Researcher: The binder covers a mostly helical surface, where acidic side chains sit beside hydrophobic ones, on a helicase associated domain-containing protein from Parabacteroides goldsteinii.

The target is: LLSAERIARMDAEGFIWTVDDVWMENYEKLQQFFSENNRWPTARENKLGSWCFVQRRALKKGELSSDRRSLLDKISFPWSLR

The starting antibody Fv is: VH: QVQLTESGPGLVAPSQSLSITCTVSGFSLTKQDIHWVRQPPGKGLEWLVVIWAKDDKYYNSALKSRLSISKDNSKSQVFLKMNSLQTDDTAMYYCARFGVMDYWGQGTTLTVSS VL: DIELTQSPATLSVTPGDSVSLSCRASQSVFLNLHWYQQKSHESPRLLIKYTSMRLSGIPSRFSGSGSGTDFTLSINSVETEDFGMYFCQQHDLNYTTFGGGTKLEIK

How do they meet?

Modeller: Every structure here is modelled, and every binding outcome is predicted from those models rather than measured. Numbering is sequential along each chain; binder residues are marked heavy or light, and the rest are the target's. The heavy chain covers Q32 and F34 through N38, while the light chain spreads over W17, M24, E28, Q31 and the helix bearing L71 and K74.

Researcher: In the first round, do heavy F98Y and light F30E reduce affinity for the target?

Modeller: Yes, predicted affinity falls sharply. Heavy F98 in CDR-H3 rests against Q32, and light F30 in CDR-L1 against M24, D67 and L71. The variant cannot be placed reliably. Glutamate may suit those hydrophobic and acidic neighbours poorly, but this pair does not separate the two mutations. The start remains the baseline, the design to beat.

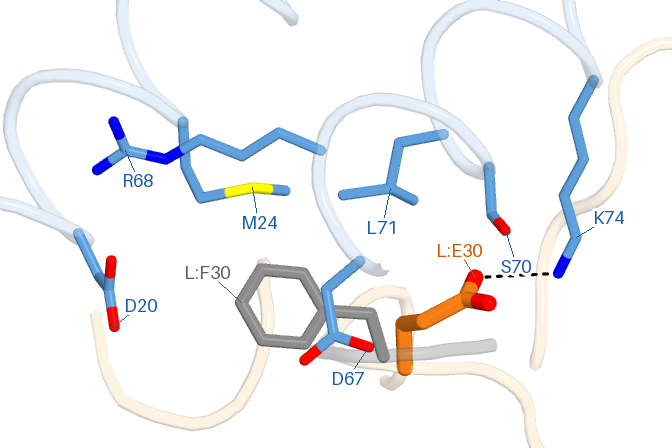
Light F30E is shown near M24, D67 and L71, with the old side chain gray, the new one orange and target residues blue. Dashes in these pictures mark polar contacts in a single prediction; only those that persist from model to model count as bonds in the text.

Researcher: What would you expect from light N32L?

Modeller: Expect much weaker binding. Light N32 in CDR-L1 only grazes M24, Y27 and L71. Leucine might seem suited to that company, but the variant has no dependable pose, so contacts cannot explain the loss.

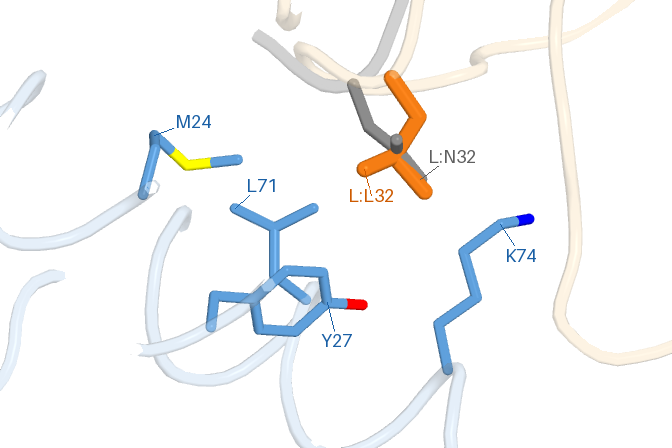
Light N32L is shown with target M24, Y27, L71 and K74.

Researcher: Could heavy F98Y alone give a tighter hold?

Modeller: No, the predicted hold is looser. The mutation adds a hydroxyl to the ring lying against Q32, and the binder's placement becomes uncertain. The loss is smaller than in the first round, suggesting that light F30E adds harm there.

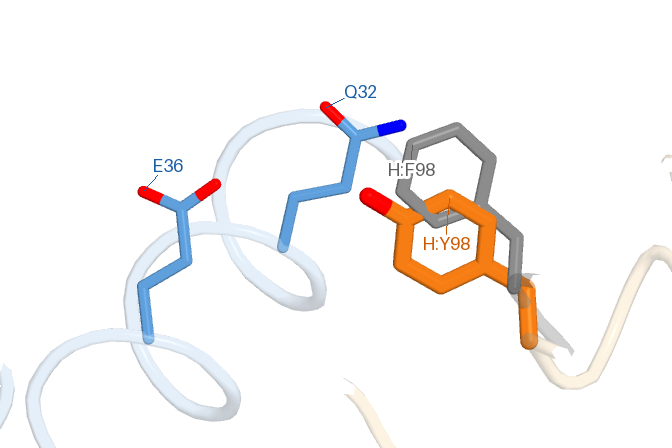
Heavy F98Y is shown with target Q32 and E36.

Researcher: Do light Y50R and light S56Y strengthen binding?

Modeller: No, modelled binding gets far weaker. In CDR-L2, light Y50 lies against M24 and E28, while light S56 brushes E13. Arginine could in principle pair with E28, but no trustworthy arrangement emerges. Losing the aromatic ring may matter, though either mutation could be responsible.

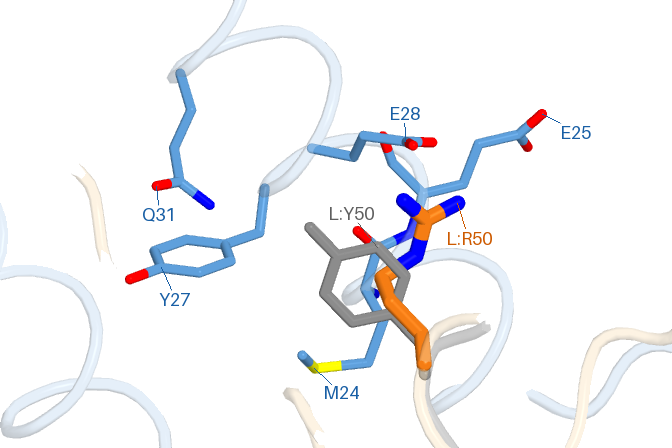
Light Y50R is laid onto the earlier design's pose, near target M24 and E28.

Researcher: Does heavy D56N reduce affinity?

Modeller: No, it raises predicted affinity and joins the baseline. This CDR-H2 position only skims N38, both before and after. The mutation removes a negative charge while keeping nearly the same shape, which may help against a surface rich in acidic residues. The contacts themselves show no cause.

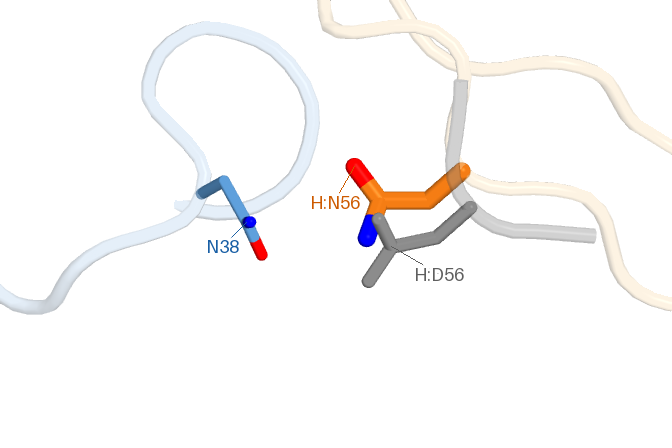
Heavy D56N is shown beside target N38.

Researcher: What should we expect if light R54T is applied?

Modeller: Expect weaker binding, likely. Light R54 in CDR-L2 hardly reaches F15, whereas threonine settles against it. That closer contact does not explain the decline; losing a positive charge near an acidic target might. The arginine stays.

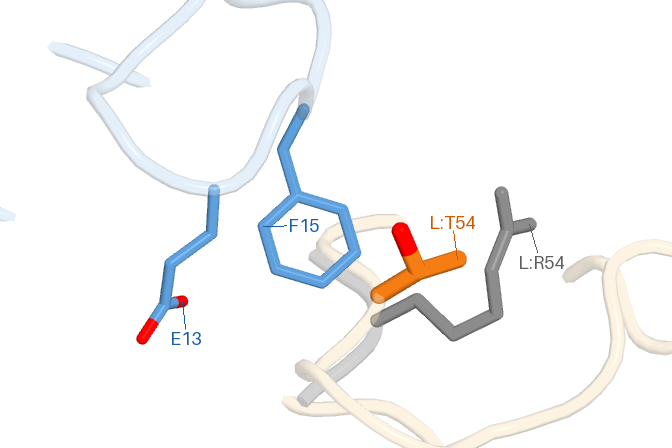
Light R54T is shown with target E13 and F15.

Researcher: Could heavy V100Y with light Y50N tighten the hold?

Modeller: No, the computed hold is far looser. Heavy V100 in CDR-H3 just reaches E28, and light Y50 covers M24 and E28. The variant's pose is unresolved, so added bulk at one site and a lost ring at the other both remain possible causes.

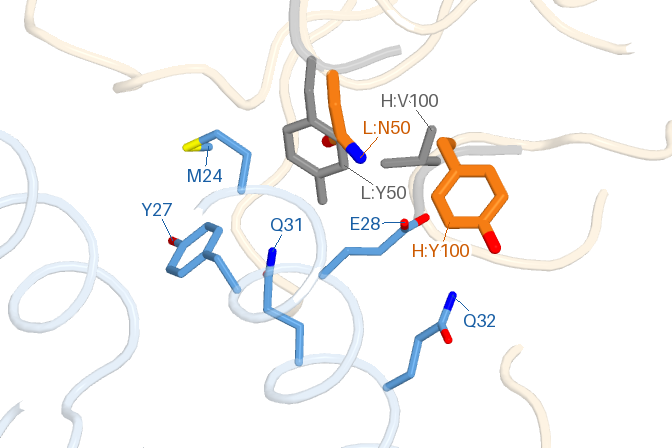
Light Y50N and heavy V100Y are laid onto the earlier design's pose, near target M24, E28 and Q32.

Researcher: Does light M53F strengthen binding?

Modeller: No, binding is predicted to weaken greatly. Light M53 in CDR-L2 nestles against F15, W17 and D21. A flexible methionine may fit where a rigid ring cannot, although there is no reliable pose for the variant to confirm that.

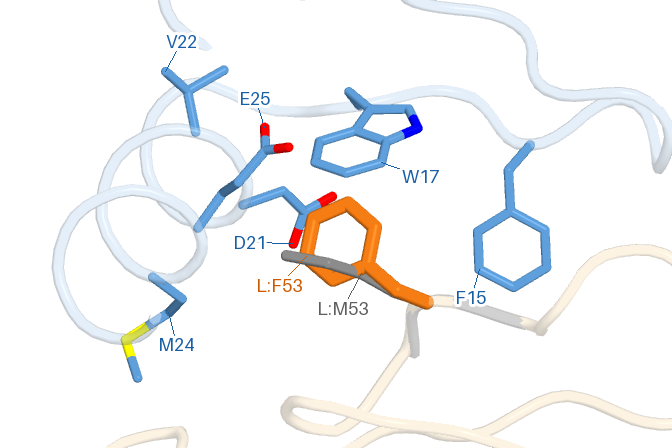
Light M53F is laid onto the earlier design's pose, near target F15, W17 and D21.

Researcher: Does heavy K31N lower affinity?

Modeller: Yes, predicted affinity drops steeply. Heavy K31 in CDR-H1 lies along E36 and forms a salt bridge with it. Asparagine is shorter and neutral, and the variant cannot be positioned with confidence. Lost reach, lost charge or both may be responsible.

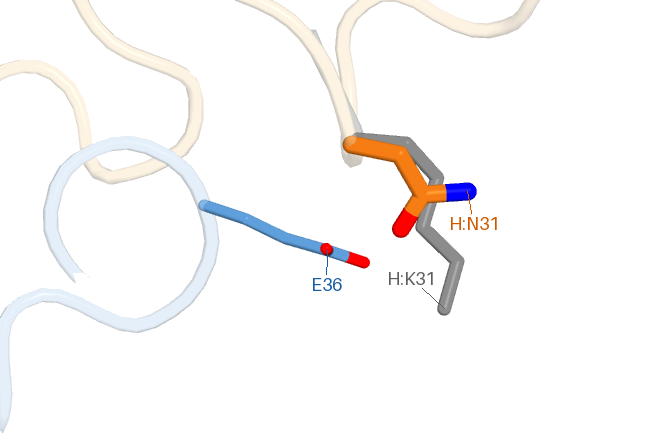
Heavy K31N is laid onto the earlier design's pose, beside target E36.

Researcher: What would you expect from heavy F98Y now that the baseline carries heavy D56N?

Modeller: Expect roughly unchanged binding, so it is not kept. Tyrosine rests on Q32 as phenylalanine does, while heavy K31 loses its packing and salt bridge with E36. The same mutation is unfavorable in the starting design, so its effect may depend on the background.

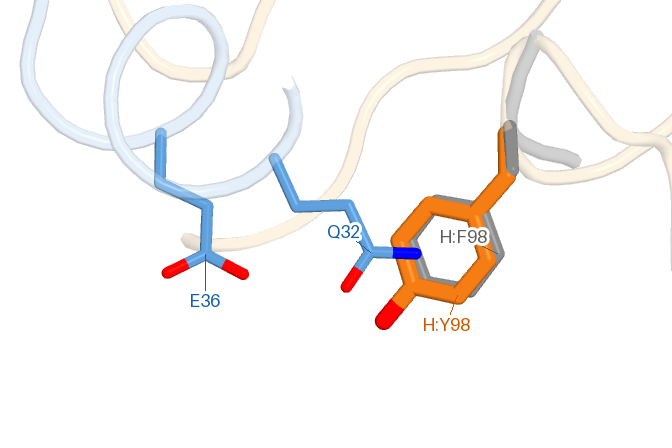
Heavy F98Y is shown alongside target Q32 and E36.

Researcher: Could light F30L with light T96S give a tighter hold?

Modeller: Yes, the predicted hold is tighter, and both enter the baseline. Light F30 contacts D20, M24, D67 and L71, whereas the smaller leucine lies against S70, L71 and K74. Light position 96, in CDR-L3, makes no consistent target contact with either side chain.

Elsewhere, light L31 trades D20 for L71, and light Y50 gains packing against Y27 and a hydrogen bond to Q31. The heavy K31 salt bridge to E36 disappears, as does the backbone hydrogen bond between light S28 and K74. The interface seems to settle into a better fit, but neither mutation can take sole credit.

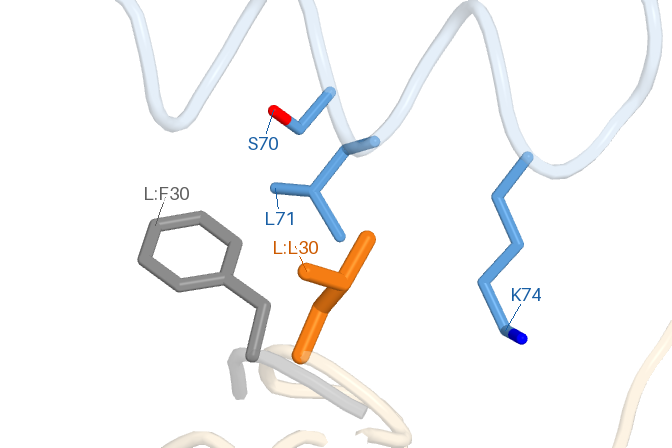
Light F30L is shown near target S70, L71 and K74, with the old binder laid onto the new pose.

Researcher: Does heavy K31R strengthen binding?

Modeller: No, modelled binding stays about the same, and lysine remains. Arginine keeps the packing against E36 and restores the salt bridge, while light S56 gains contact with F15. Either long, positive side chain seems acceptable, and the bridge itself appears to add little here.

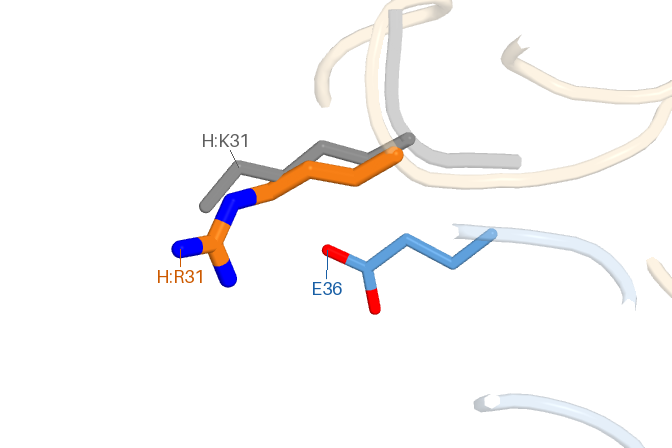
Heavy K31R is shown beside target E36.

Researcher: Does light Y50F reduce affinity?

Modeller: Yes, it reduces predicted affinity. Phenylalanine preserves the contacts with M24, Y27 and E28 but loses the hydrogen bond to Q31. Because only the hydroxyl is removed, this round suggests that the bond contributes beyond the ring's packing.

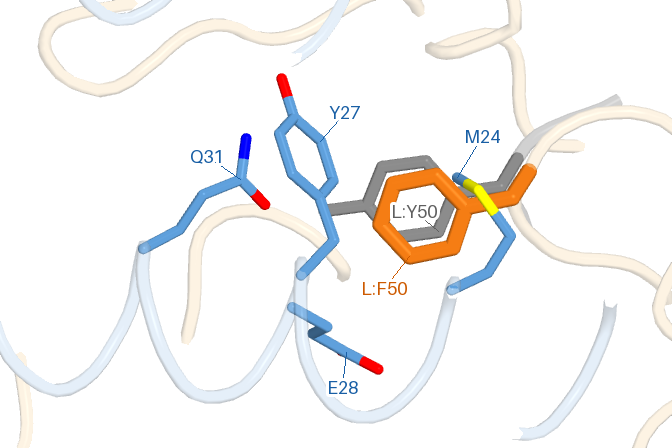
Light Y50F is shown with target M24, Y27, E28 and Q31.

Researcher: What would you expect with heavy D33N?

Modeller: Expect weaker binding. This CDR-H1 position hydrogen bonds to S35 as either aspartate or asparagine, and heavy K54 gains contact with E36, so the contacts leave the loss unexplained. A charged aspartate may accept the stronger hydrogen bond. The substitution favored at heavy position 56 does not transfer here.

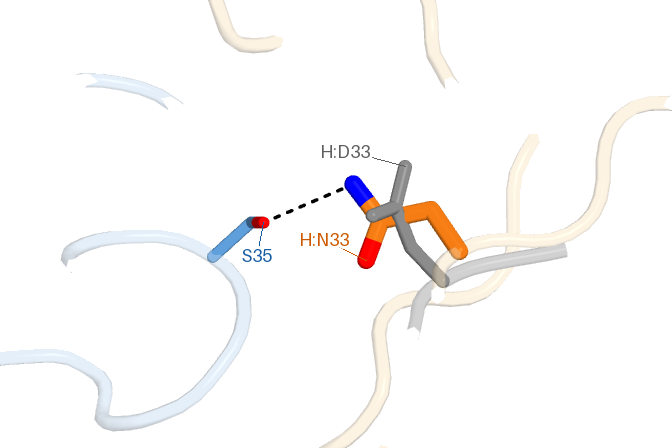
Heavy D33N is shown beside target S35.

Researcher: Could heavy G99L tighten the hold?

Modeller: No, the computed hold stays similar. Heavy G99 in CDR-H3 has no lasting target contact, and leucine merely brushes Q31, while heavy K31 loses touch with E36. The extra bulk appears to buy little, and glycine stays.

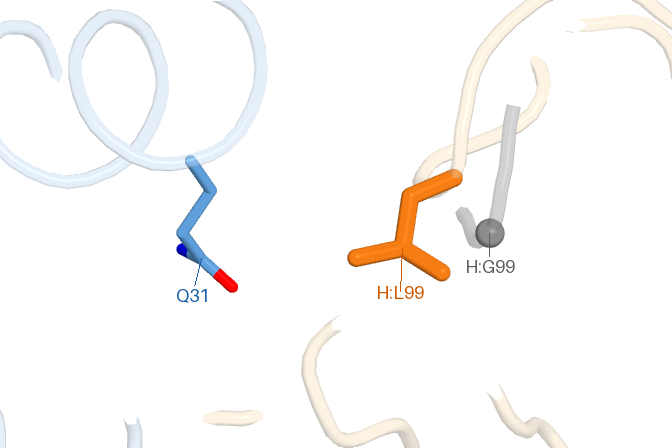
Heavy G99L is shown beside target Q31.

Researcher: Do heavy F98Y and heavy V100T together strengthen binding?

Modeller: No, predicted binding gets much weaker. Heavy Y98 keeps the Q32 contact, heavy T100 hydrogen bonds to E28 where valine only grazes it, and light S56 picks up F15. Those contacts do not account for the drop. Shielding new hydroxyls from water may cost more than a hydrogen bond repays, but neither mutation appears alone on this baseline.

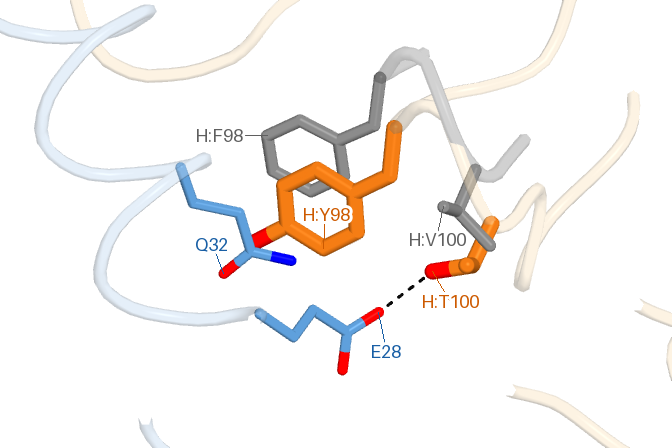
Heavy F98Y and heavy V100T are shown with target E28 and Q32.

Researcher: Does light N32M reduce affinity?

Modeller: Yes, by a large margin in the predictions. Light N32 skims Y27, L71 and K74, and methionine presses against them all. More contact again brings no benefit. Since leucine also fares badly here, the position may need a small polar side chain.

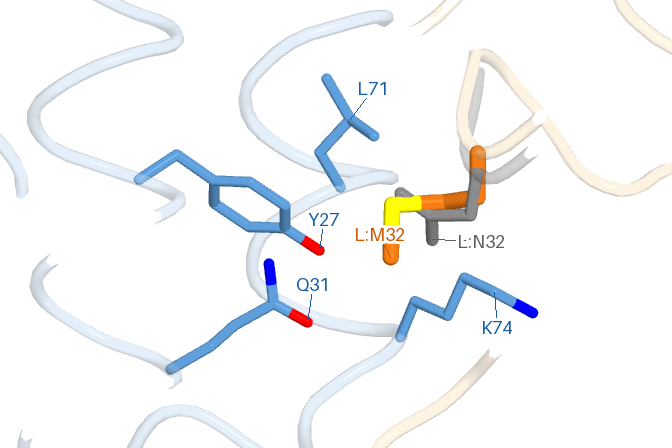
Light N32M is shown with target Y27, Q31, L71 and K74.

Researcher: Which design comes out best overall?

Modeller: The one carrying heavy D56N, light F30L and light T96S. It is predicted to bind far better than the start, with moderate confidence in its modelled interface.

Its sequence is: VH: QVQLTESGPGLVAPSQSLSITCTVSGFSLTKQDIHWVRQPPGKGLEWLVVIWAKDNKYYNSALKSRLSISKDNSKSQVFLKMNSLQTDDTAMYYCARFGVMDYWGQGTTLTVSS VL: DIELTQSPATLSVTPGDSVSLSCRASQSVLLNLHWYQQKSHESPRLLIKYTSMRLSGIPSRFSGSGSGTDFTLSINSVETEDFGMYFCQQHDLNYSTFGGGTKLEIK

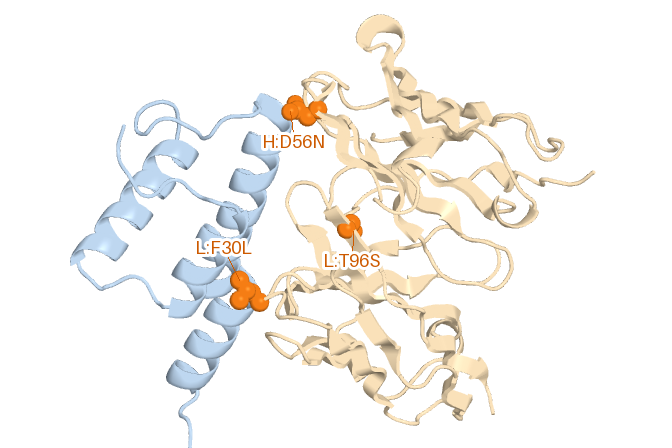
The whole final complex is shown with the target pale blue, the binder pale orange and the side chains that differ from the start as orange spheres.

Researcher: What does this target want from a binder?

Modeller: The predictions favor hydrophobic packing from the light chain, supported by specific polar contacts. Light L30 and light L31 flank L71, light L93 meets Q31, F34 and I75, and flexible light M53 fits against W17, D21, M24 and E25. Light Y50 supplies both a ring and a hydroxyl for Q31, while positive light K49 pairs with E25 and E28. Support for light L30 comes only in combination with light S96.

On the heavy chain, they favor aspartate at 33 for S35, neutral asparagine at 56, a long positive side chain at 31 beside E36, and phenylalanine at 98 against Q32. Heavy W52 covers F34 and S35, heavy A53 bonds backbone to backbone with S35, and heavy K54 meets N37, though no round varies these.

They argue against larger hydrophobic residues at light 32, phenylalanine at light 50 or light 53, threonine at light 54, asparagine at heavy 31 or heavy 33, and probably glutamate at light 30. Tyrosine at heavy 98 is neutral at best. An added contact or salt bridge alone is no assurance of better predicted binding on this surface.